Nanobody design against FlgN from Pricia antarctica

The target is the FlgN protein of Pricia antarctica, possibly a single domain of it: METLTQRPPVIREIDRNALVIRLERNQKDLLQLKSQLNSYRCEPKTHMLFEYIENLKNGMERLRISNLEIIGGLRQQRKAISDLIERAKLQLLKFNQLKEGVADYLARCMNH

The starting nanobody, numbered sequentially along its chain, is: EVQLVESGGGLVQAGGSLRLSCVASGIIIFSVRMAWYRQPPGNERDWVATIRRGMIDYADSVKGRFTVSRDNAKNTLYLQMNSLEPEDTATYYCWDDLFEIWGQGTLVTVSS

Structure prediction before any mutation:
């Protein structure tokens, strides 16, 4: 279900290429993000943190798979481009939320 | 596992107020885009409000009457509903955008 929708039917080649580039960068950055979570210095110390890190890892895997599907679709142009553009924008938003969630987890885990 | 549990619904007269709660587990609600939706009887779910960090957006139909807030220590999202009208009658749902989890909902009935 979408909470932020923009329904322009206009599809521009520049927007598609920019989205693919951003999605490909996010795909690479996911590996780095997973490495941060797997650091032995950030072992969860509470049940809540343990559940949160597991949920973050699962969210990363779901994002990785759907990101590849969207990139493939945009490159092949076999689906309605406007639908794929909207899905790509949502993927970018979800990636930013994952990054912030990881940062918040690490801040709690490292405890200052 | 991410869980969202809504509470605080009930029967209230027009012009009255209610505060709904959504208790989250398995996430840190500050880091995740959260939303309130409502489903009037016999209709589809309608977006009510979205919160992420310090940014809050409201549907036009509830602006000025509804307020979203959160208590990070209790990991709880709130919806304060004032000046209730019969058309606000609905089951209200909490939504987590990152993990795509719905709560089970809490019924609000506004009588004239």
């Amino acid at each position: 279900m979408e909470t932020l929708t923009q329904r322009p039917p206009v599809i521009r080649e520049i927007d598609r290429n920019a989205l693919v580039i951003r999605l490909e960068r996010n795909q690479k950055d996911l590996l780095q993000l997973k490495s941060q979570l797997n650091s032995y210095r950030c072992e969860p110390k509470t049940h809540m943190l343990f559940e949160y890190i597991e949920n973050l890892k699962n969210g990363m895997e779901r994002l990785r798979i759907s990101n590849l599907e969207i990139i493939g679709g945009l490159r092949q142009q076999r689906k309605a481009i406007s639908d794929l553009i909207e899905r790509a924008k949502l993927q970018l938003l979800k990636f930013n939320q994952l990054k912030e969630g990881v940062a918040d987890y690490l801040a709690r885990c490292m405890n200052h | 596992e991410v869980q969202l549990v809504e509470s605080g619904g009930g029967l209230v007269q027009a012009g009255g107020s209610l505060r709904l709660s959504c208790v989250a587990s398995g996430i840190i609600i500050f880091s995740v885009r959260m939303a309130w939706y409502r489903q009037p009887p016999g209709n589809e779910r309608d977006w009510v409000a979205t919160i992420r960090r310090g940014m809050i957006d409201y549907a036009d139909s509830v602006k000025g009457r509804f307020t979203v807030s959160r208590d990070n220590a209790k990991n709880t999202l709130y919806l304060q509903m004032n000046s209730l009208e019969p058309e606000d009658t609905a089951t209200y749902y909490c939504w987590d955008d990152l993990f795509e989890i719905w709560g089970q909902g809490t019924l609000v009935t506004v009588s004239s």

All structures and binding outcomes here come from computation, not from experiment.

The first mutant changes Leu98 to Ile in the nanobody's CDR3, and it is expected to be a weaker binder than the starting design. The leucine packs against Lys94, Gln97 and Leu98 of the target, whereas the isoleucine version yields no reliable model of the complex. Isoleucine is just as hydrophobic but branches closer to the backbone, so this site seems sensitive to shape. The starting design remains the current lead.

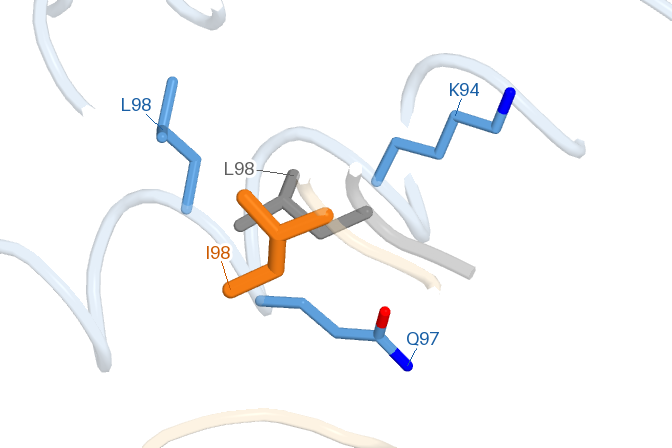
Leu98 to Ile beside target Lys94, Gln97 and Leu98, with the old side chain in gray, the new one in orange and the target's residues in blue. In every panel, a dashed line is a polar contact in that particular model; the text goes by what most predictions agree on, which may be fewer bonds.

Next door in CDR3, Phe99 to Ser is expected to hurt binding. The phenylalanine ring rests on target Asn55 and Leu56, and with serine the nanobody cannot be placed with confidence. A small polar side chain probably leaves that surface uncovered. Phe99 stays.

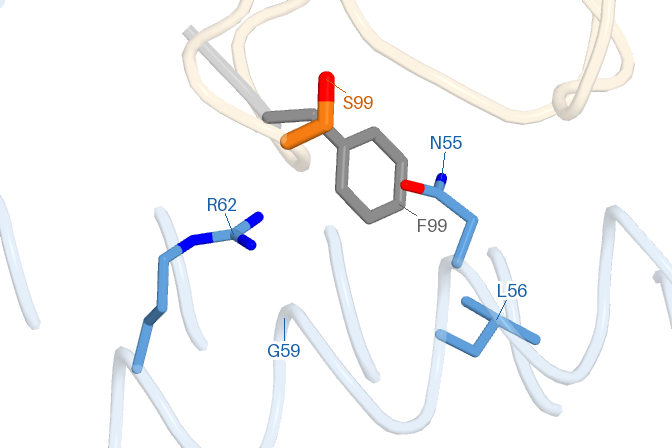
Phe99 to Ser, with target Asn55, Leu56, Gly59 and Arg62.

Combining Gly26 to Ser in CDR1 with Phe99 to Tyr gives a mutant that is expected to bind more weakly, and neither mutation is kept. In the current lead both positions meet target Asn55, the glycine through a backbone hydrogen bond and the phenylalanine through packing. The mutant has no dependable pose. The side chain added at 26, the hydroxyl added at 99, or both could be responsible.

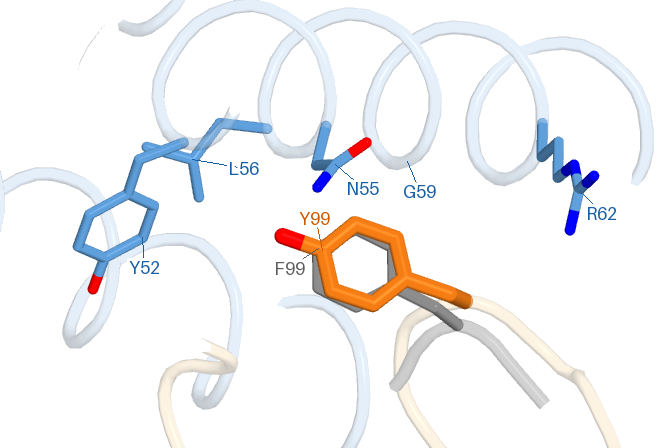
Phe99 to Tyr, with target Tyr52, Asn55, Leu56, Gly59 and Arg62.

Phe30 to Gly, in CDR1, is expected to make a weaker binder and is dropped. The phenylalanine only grazes target Asp104, yet without it the model of the complex becomes uncertain. So slight a contact does not explain the result. The ring may support the loop's own shape, which a flexible glycine would loosen.

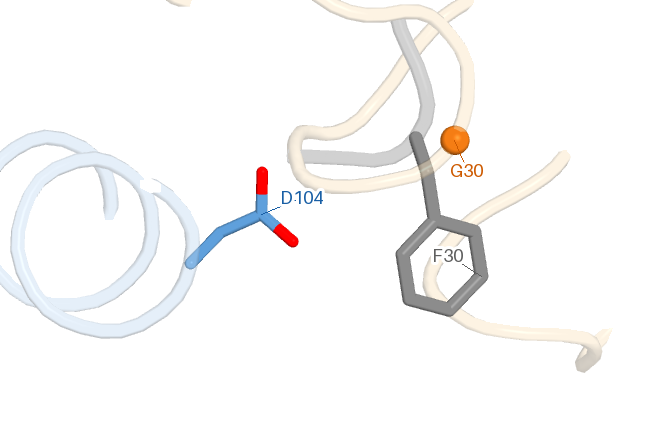
Phe30 to Gly, with target Asp104.

In CDR2, Arg52 to Val is expected to hurt. The arginine forms a salt bridge with target Glu100, and the valine mutant finds no convincing pose. Valine is short and uncharged, so it plausibly gives up that interaction without reaching anything else. The current lead is unchanged.

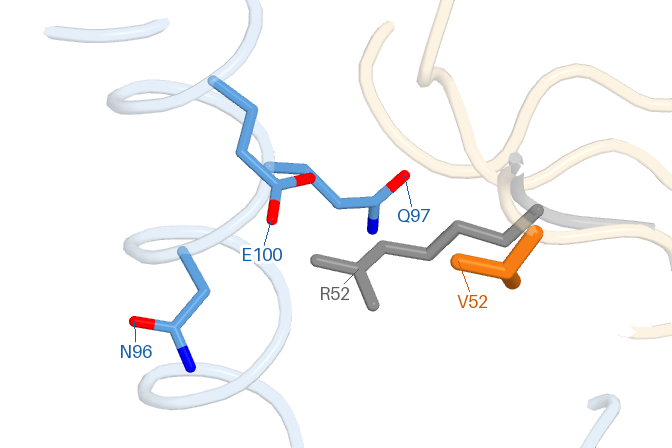
Arg52 to Val, laid onto the earlier design's pose, with target Asn96, Gln97 and Glu100.

A mutant carrying both Arg52 to Leu and Leu98 to Arg is also expected to be a weaker binder, and it is set aside. The first mutation removes the salt bridge to target Glu100. The second puts a positive charge where leucine packed against target Lys94, Gln97 and Leu98, a patch that is partly hydrophobic and already positive. No trustworthy pose emerges, and the two effects cannot be separated.

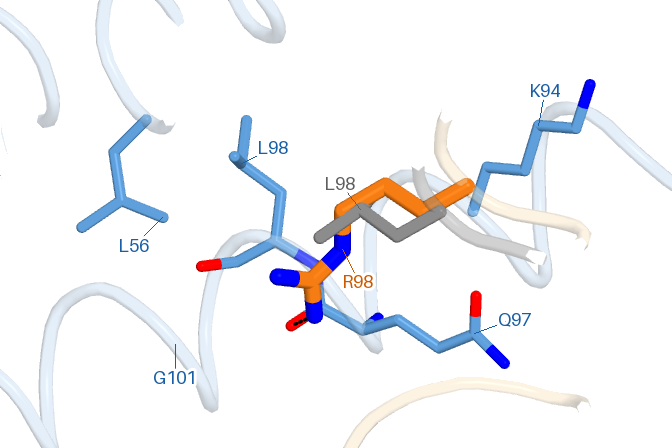
Leu98 to Arg, with target Leu56, Lys94, Gln97, Leu98 and Gly101.

With Arg52 to Tyr, the nanobody is expected to be a stronger binder. The tyrosine packs on target Gln97 in place of the arginine's salt bridge to target Glu100, and the neighboring nanobody Arg53 loses its salt bridge to target Asp104. A positive charge is evidently not required at 52. A broad ring lying against the glutamine seems to repay the lost ion pairs, as the small valine could not. This mutant becomes the current lead.

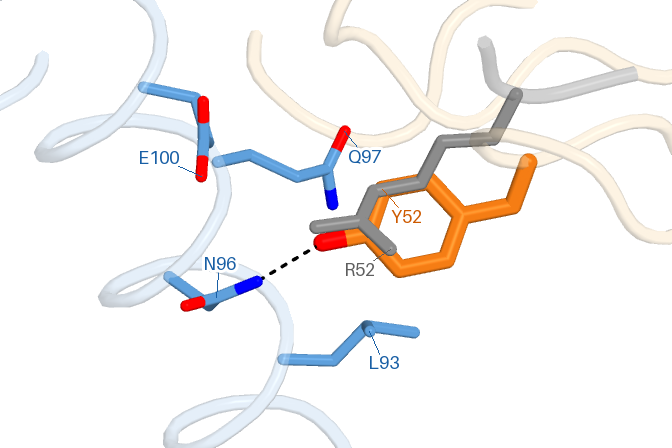
Arg52 to Tyr, with target Leu93, Asn96, Gln97 and Glu100.

Asp97 to Glu, in CDR3, is expected to help and is carried forward alongside Tyr52. The aspartate packs on target Lys94 and hydrogen-bonds to target Gln97. Glutamate keeps that bond but packs on target Leu90 and Leu93 instead. Its extra methylene probably lets it cover hydrophobic surface while still serving the same polar partner.

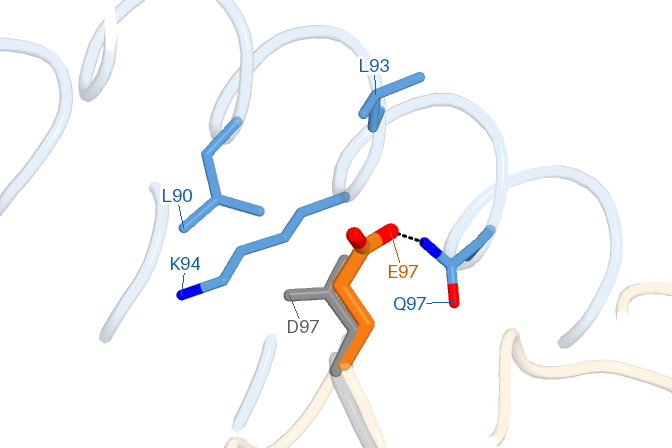
Asp97 to Glu, with target Leu90, Leu93, Lys94 and Gln97.

Back in CDR1, Ser31 to Arg is expected to weaken binding. The serine's hydrogen bond to target Asp104 becomes a salt bridge, but the whole nanobody shifts. Its Glu1 and Gly26 lose their backbone hydrogen bonds to target Asn55, and its Val2 stops packing there. In exchange, Val2 makes a backbone hydrogen bond to target Glu51, Glu97 packs on target Lys94, and Phe99 packs on target Tyr52. Fitting in the long arginine apparently costs more around Asn55 than these contacts return, and the mutation is not kept.

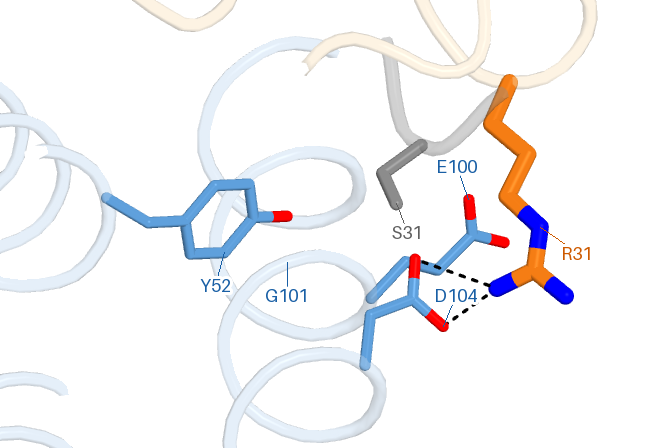
Ser31 to Arg, with target Tyr52, Glu100, Gly101 and Asp104.

At the same position, Ser31 to Pro is expected to give a stronger binder. Proline gives up the hydrogen bond to target Asp104 and packs on target Glu100 and Gly101. Because glycine has no side chain, the target helix offers a shallow spot that may suit a compact ring better than a long arginine. Proline may also stiffen CDR1. The current lead now carries Pro31, Tyr52 and Glu97.

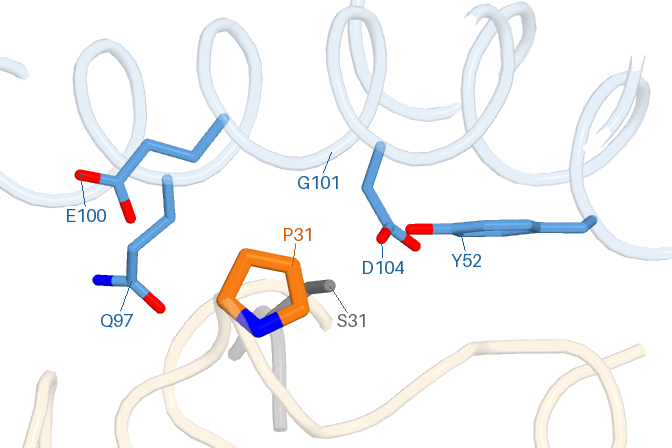
Ser31 to Pro, with target Tyr52, Gln97, Glu100, Gly101 and Asp104.

Changing the nanobody's Tyr52 to Asn is expected to make it a much weaker binder. The ring that packed on target Gln97 is gone, and the complex can no longer be modelled reliably. Polar asparagine and nonpolar valine have each fallen short of a larger residue here, which suggests that reach and contact area matter. Tyr52 is retained.

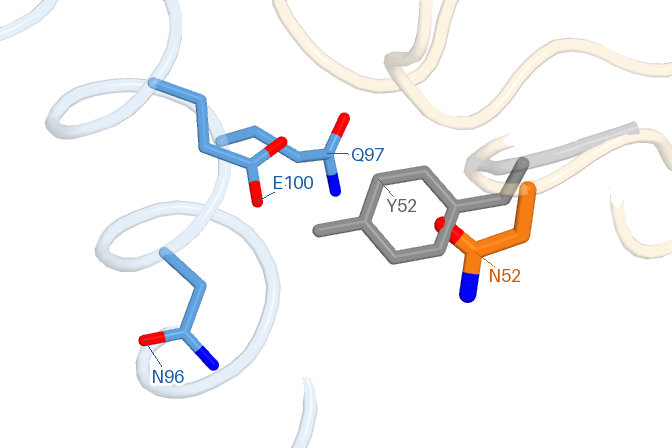
Tyr52 to Asn, laid onto the earlier design's pose, with target Asn96, Gln97 and Glu100.

Phe99 to Gly is expected to hurt badly. In the current lead this CDR3 ring packs on target Asn55, and the glycine mutant has no well-defined pose. As with serine, the likely cause is the loss of a large packing surface, perhaps worsened by a more flexible loop. Phe99 stays.

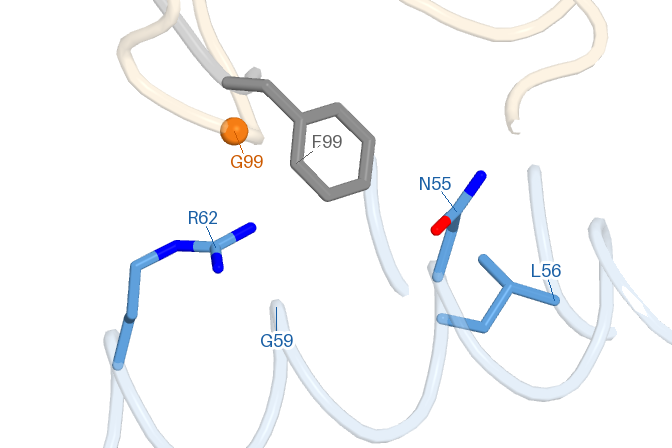
Phe99 to Gly, with target Asn55, Leu56, Gly59 and Arg62.

The mutant with Gly26 to Leu is expected to be a far weaker binder and is discarded. The glycine's backbone hydrogen bond to target Asn55 gives way to leucine packing on target Met48, while nanobody Ile28 loses its packing on target Met48, Tyr52 and Arg108. There are gains too: nanobody Glu1 makes a backbone hydrogen bond to target Glu51, nanobody Tyr52 packs on target Leu93, and Phe99 packs on target Tyr52. The leucine seems to take Met48 at the price of unseating Ile28, a poor trade.

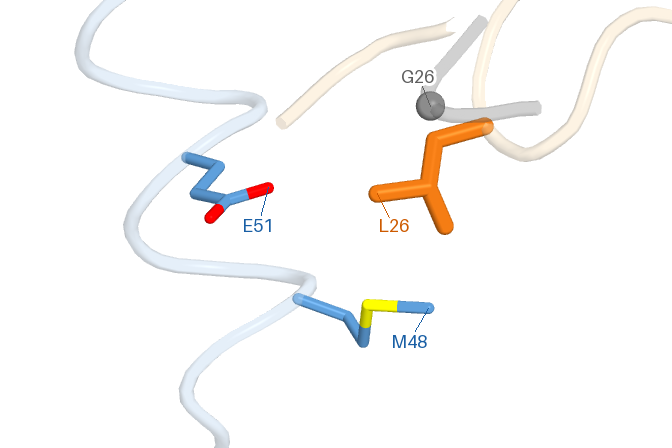
Gly26 to Leu, with the old binder laid onto the new pose and target Met48 and Glu51 drawn.

Weaker binding is expected from Glu97 to Gly. The glutamate packs on target Leu90 and Leu93 and hydrogen-bonds to target Gln97, while glycine merely brushes target Lys94 and Gln97. Nanobody Pro31 also loses its packing on target Gly101. Together with the aspartate comparison, this suggests that position 97 benefits from both length and a polar tip. Glu97 is kept.

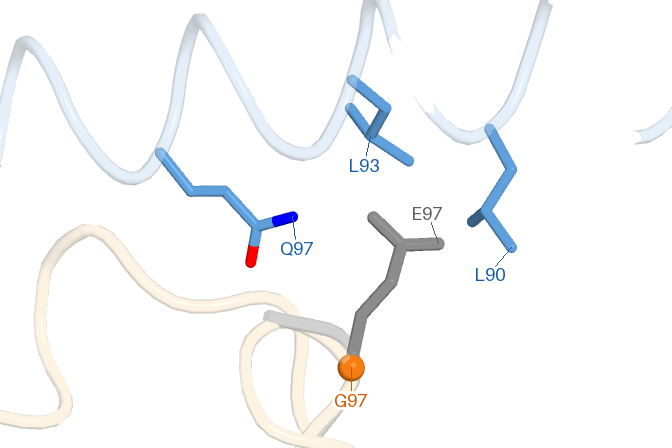
Glu97 to Gly, with target Leu90, Leu93 and Gln97.

Ile27 to Asp, in CDR1, is expected to hurt severely and is not adopted. The isoleucine makes only marginal contact with target Tyr52, yet the mutant cannot be positioned with any certainty. That contact alone does not account for so large an effect. A negative charge may sit poorly near target Met48 and Glu51, or the loop may need a hydrophobic residue here to hold its shape.

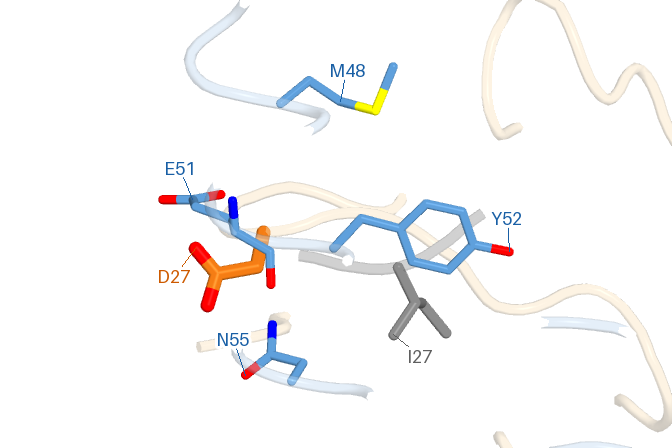
Ile27 to Asp, laid onto the earlier design's pose, with target Met48, Glu51, Tyr52 and Asn55.

Two CDR1 mutations together, Ile28 to Phe and Val32 to Leu, are expected to produce a stronger binder. Phenylalanine packs on the same target residues as isoleucine did, Met48, Tyr52 and Arg108, and nanobody Ile27 now packs on target Tyr52 as well. Leucine at 32, like valine, hardly reaches target Gln97. An aromatic ring is a good chemical match for methionine, tyrosine and arginine, but neither mutation is tested alone, so the credit belongs to the pair. Both enter the current lead.

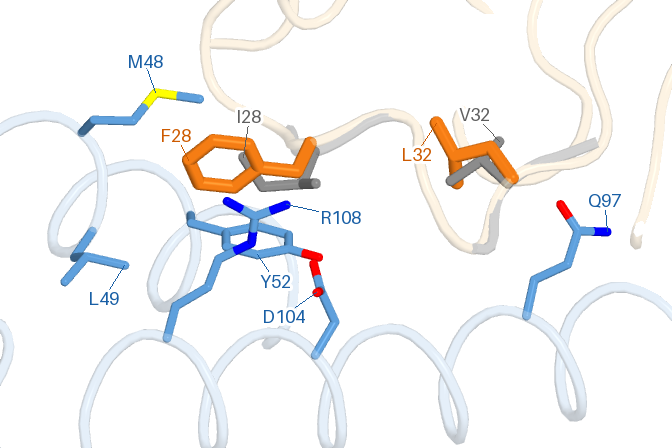
Ile28 to Phe and Val32 to Leu, with target Met48, Leu49, Tyr52, Gln97, Asp104 and Arg108.

Arg53 to Tyr, in CDR2, is expected to leave binding about the same. The arginine's salt bridge to target Glu100 is replaced by a hydrogen bond from the tyrosine to the same residue. The glutamate seems about equally well served by a charged or a neutral partner that can reach it. With no clear gain, the current lead keeps Arg53.

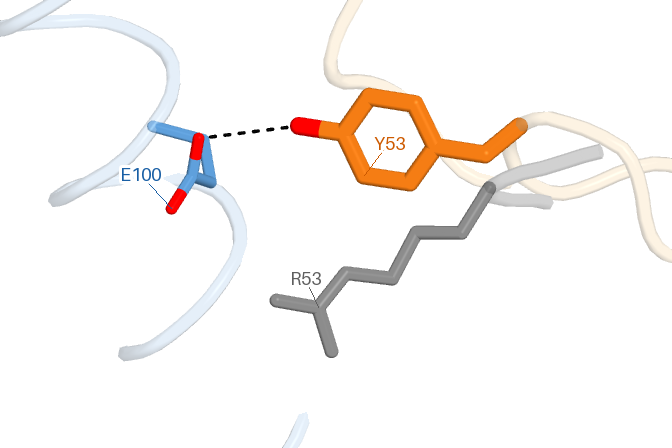
Arg53 to Tyr, with target Glu100.

Gly26 to Asp is expected to make a much weaker binder, so the glycine remains. Its backbone hydrogen-bonds to target Asn55, whereas the aspartate mutant gives no credible pose. Repulsion from target Glu51 could contribute, but uncharged leucine also fares very poorly. The simpler inference is that this position has little room for a side chain, or needs a backbone conformation that glycine adopts most easily.

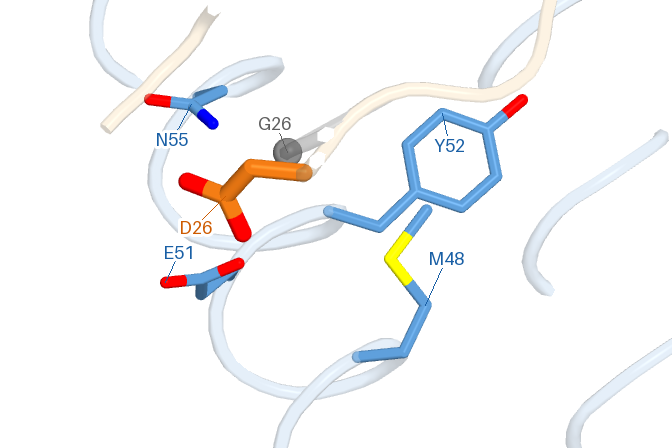
Gly26 to Asp, laid onto the earlier design's pose, with target Met48, Glu51, Tyr52 and Asn55.

The best design overall carries Ile28 to Phe, Ser31 to Pro, Val32 to Leu, Arg52 to Tyr and Asp97 to Glu. It is expected to be a much stronger binder than the starting nanobody, and its interface is predicted with confidence.

Its sequence is: EVQLVESGGGLVQAGGSLRLSCVASGIFIFPLRMAWYRQPPGNERDWVATIYRGMIDYADSVKGRFTVSRDNAKNTLYLQMNSLEPEDTATYYCWDELFEIWGQGTLVTVSS

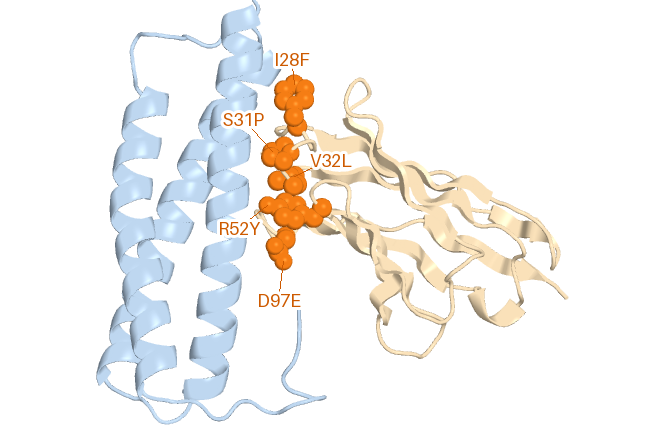
The whole final complex, with the target in pale blue, the nanobody in pale orange and the side chains that differ from the start as orange spheres.

The predictions favor a binder that packs closely on two helical stretches of FlgN. On the stretch running from target Met48 to Asn55, they favor glycine at nanobody position 26 for its backbone hydrogen bond to Asn55, with Val2 and Phe99 packing on that same residue. They also favor hydrophobic side chains at 27 and 28. Ile27 lies on target Tyr52, and Phe28, supported only in combination with Leu32, covers target Met48 and Tyr52 and reaches Arg108.

On the stretch from target Leu90 to Gly101, Gln97 is the hub. It meets the nanobody's Arg33 backbone, the ring of Tyr52, the side chain of Leu98 and the polar tip of Glu97, which is long enough to pack on target Leu90 too. Compact Pro31 sits against target Glu100 and Gly101, and either arginine or tyrosine at 53 can pair with that glutamate. The nanobody's own Glu100 forms a salt bridge with target Lys94, though no mutant tests it.

The predictions disfavor a side chain at 26, an acidic residue at 27, isoleucine at 98, a long arginine at 31, and small residues at 30, 52, 97 or 99. They give little reason to chase salt bridges or new contacts that displace existing ones, and they favor well-fitted packing that preserves the hydrogen bonds to target Asn55 and Gln97.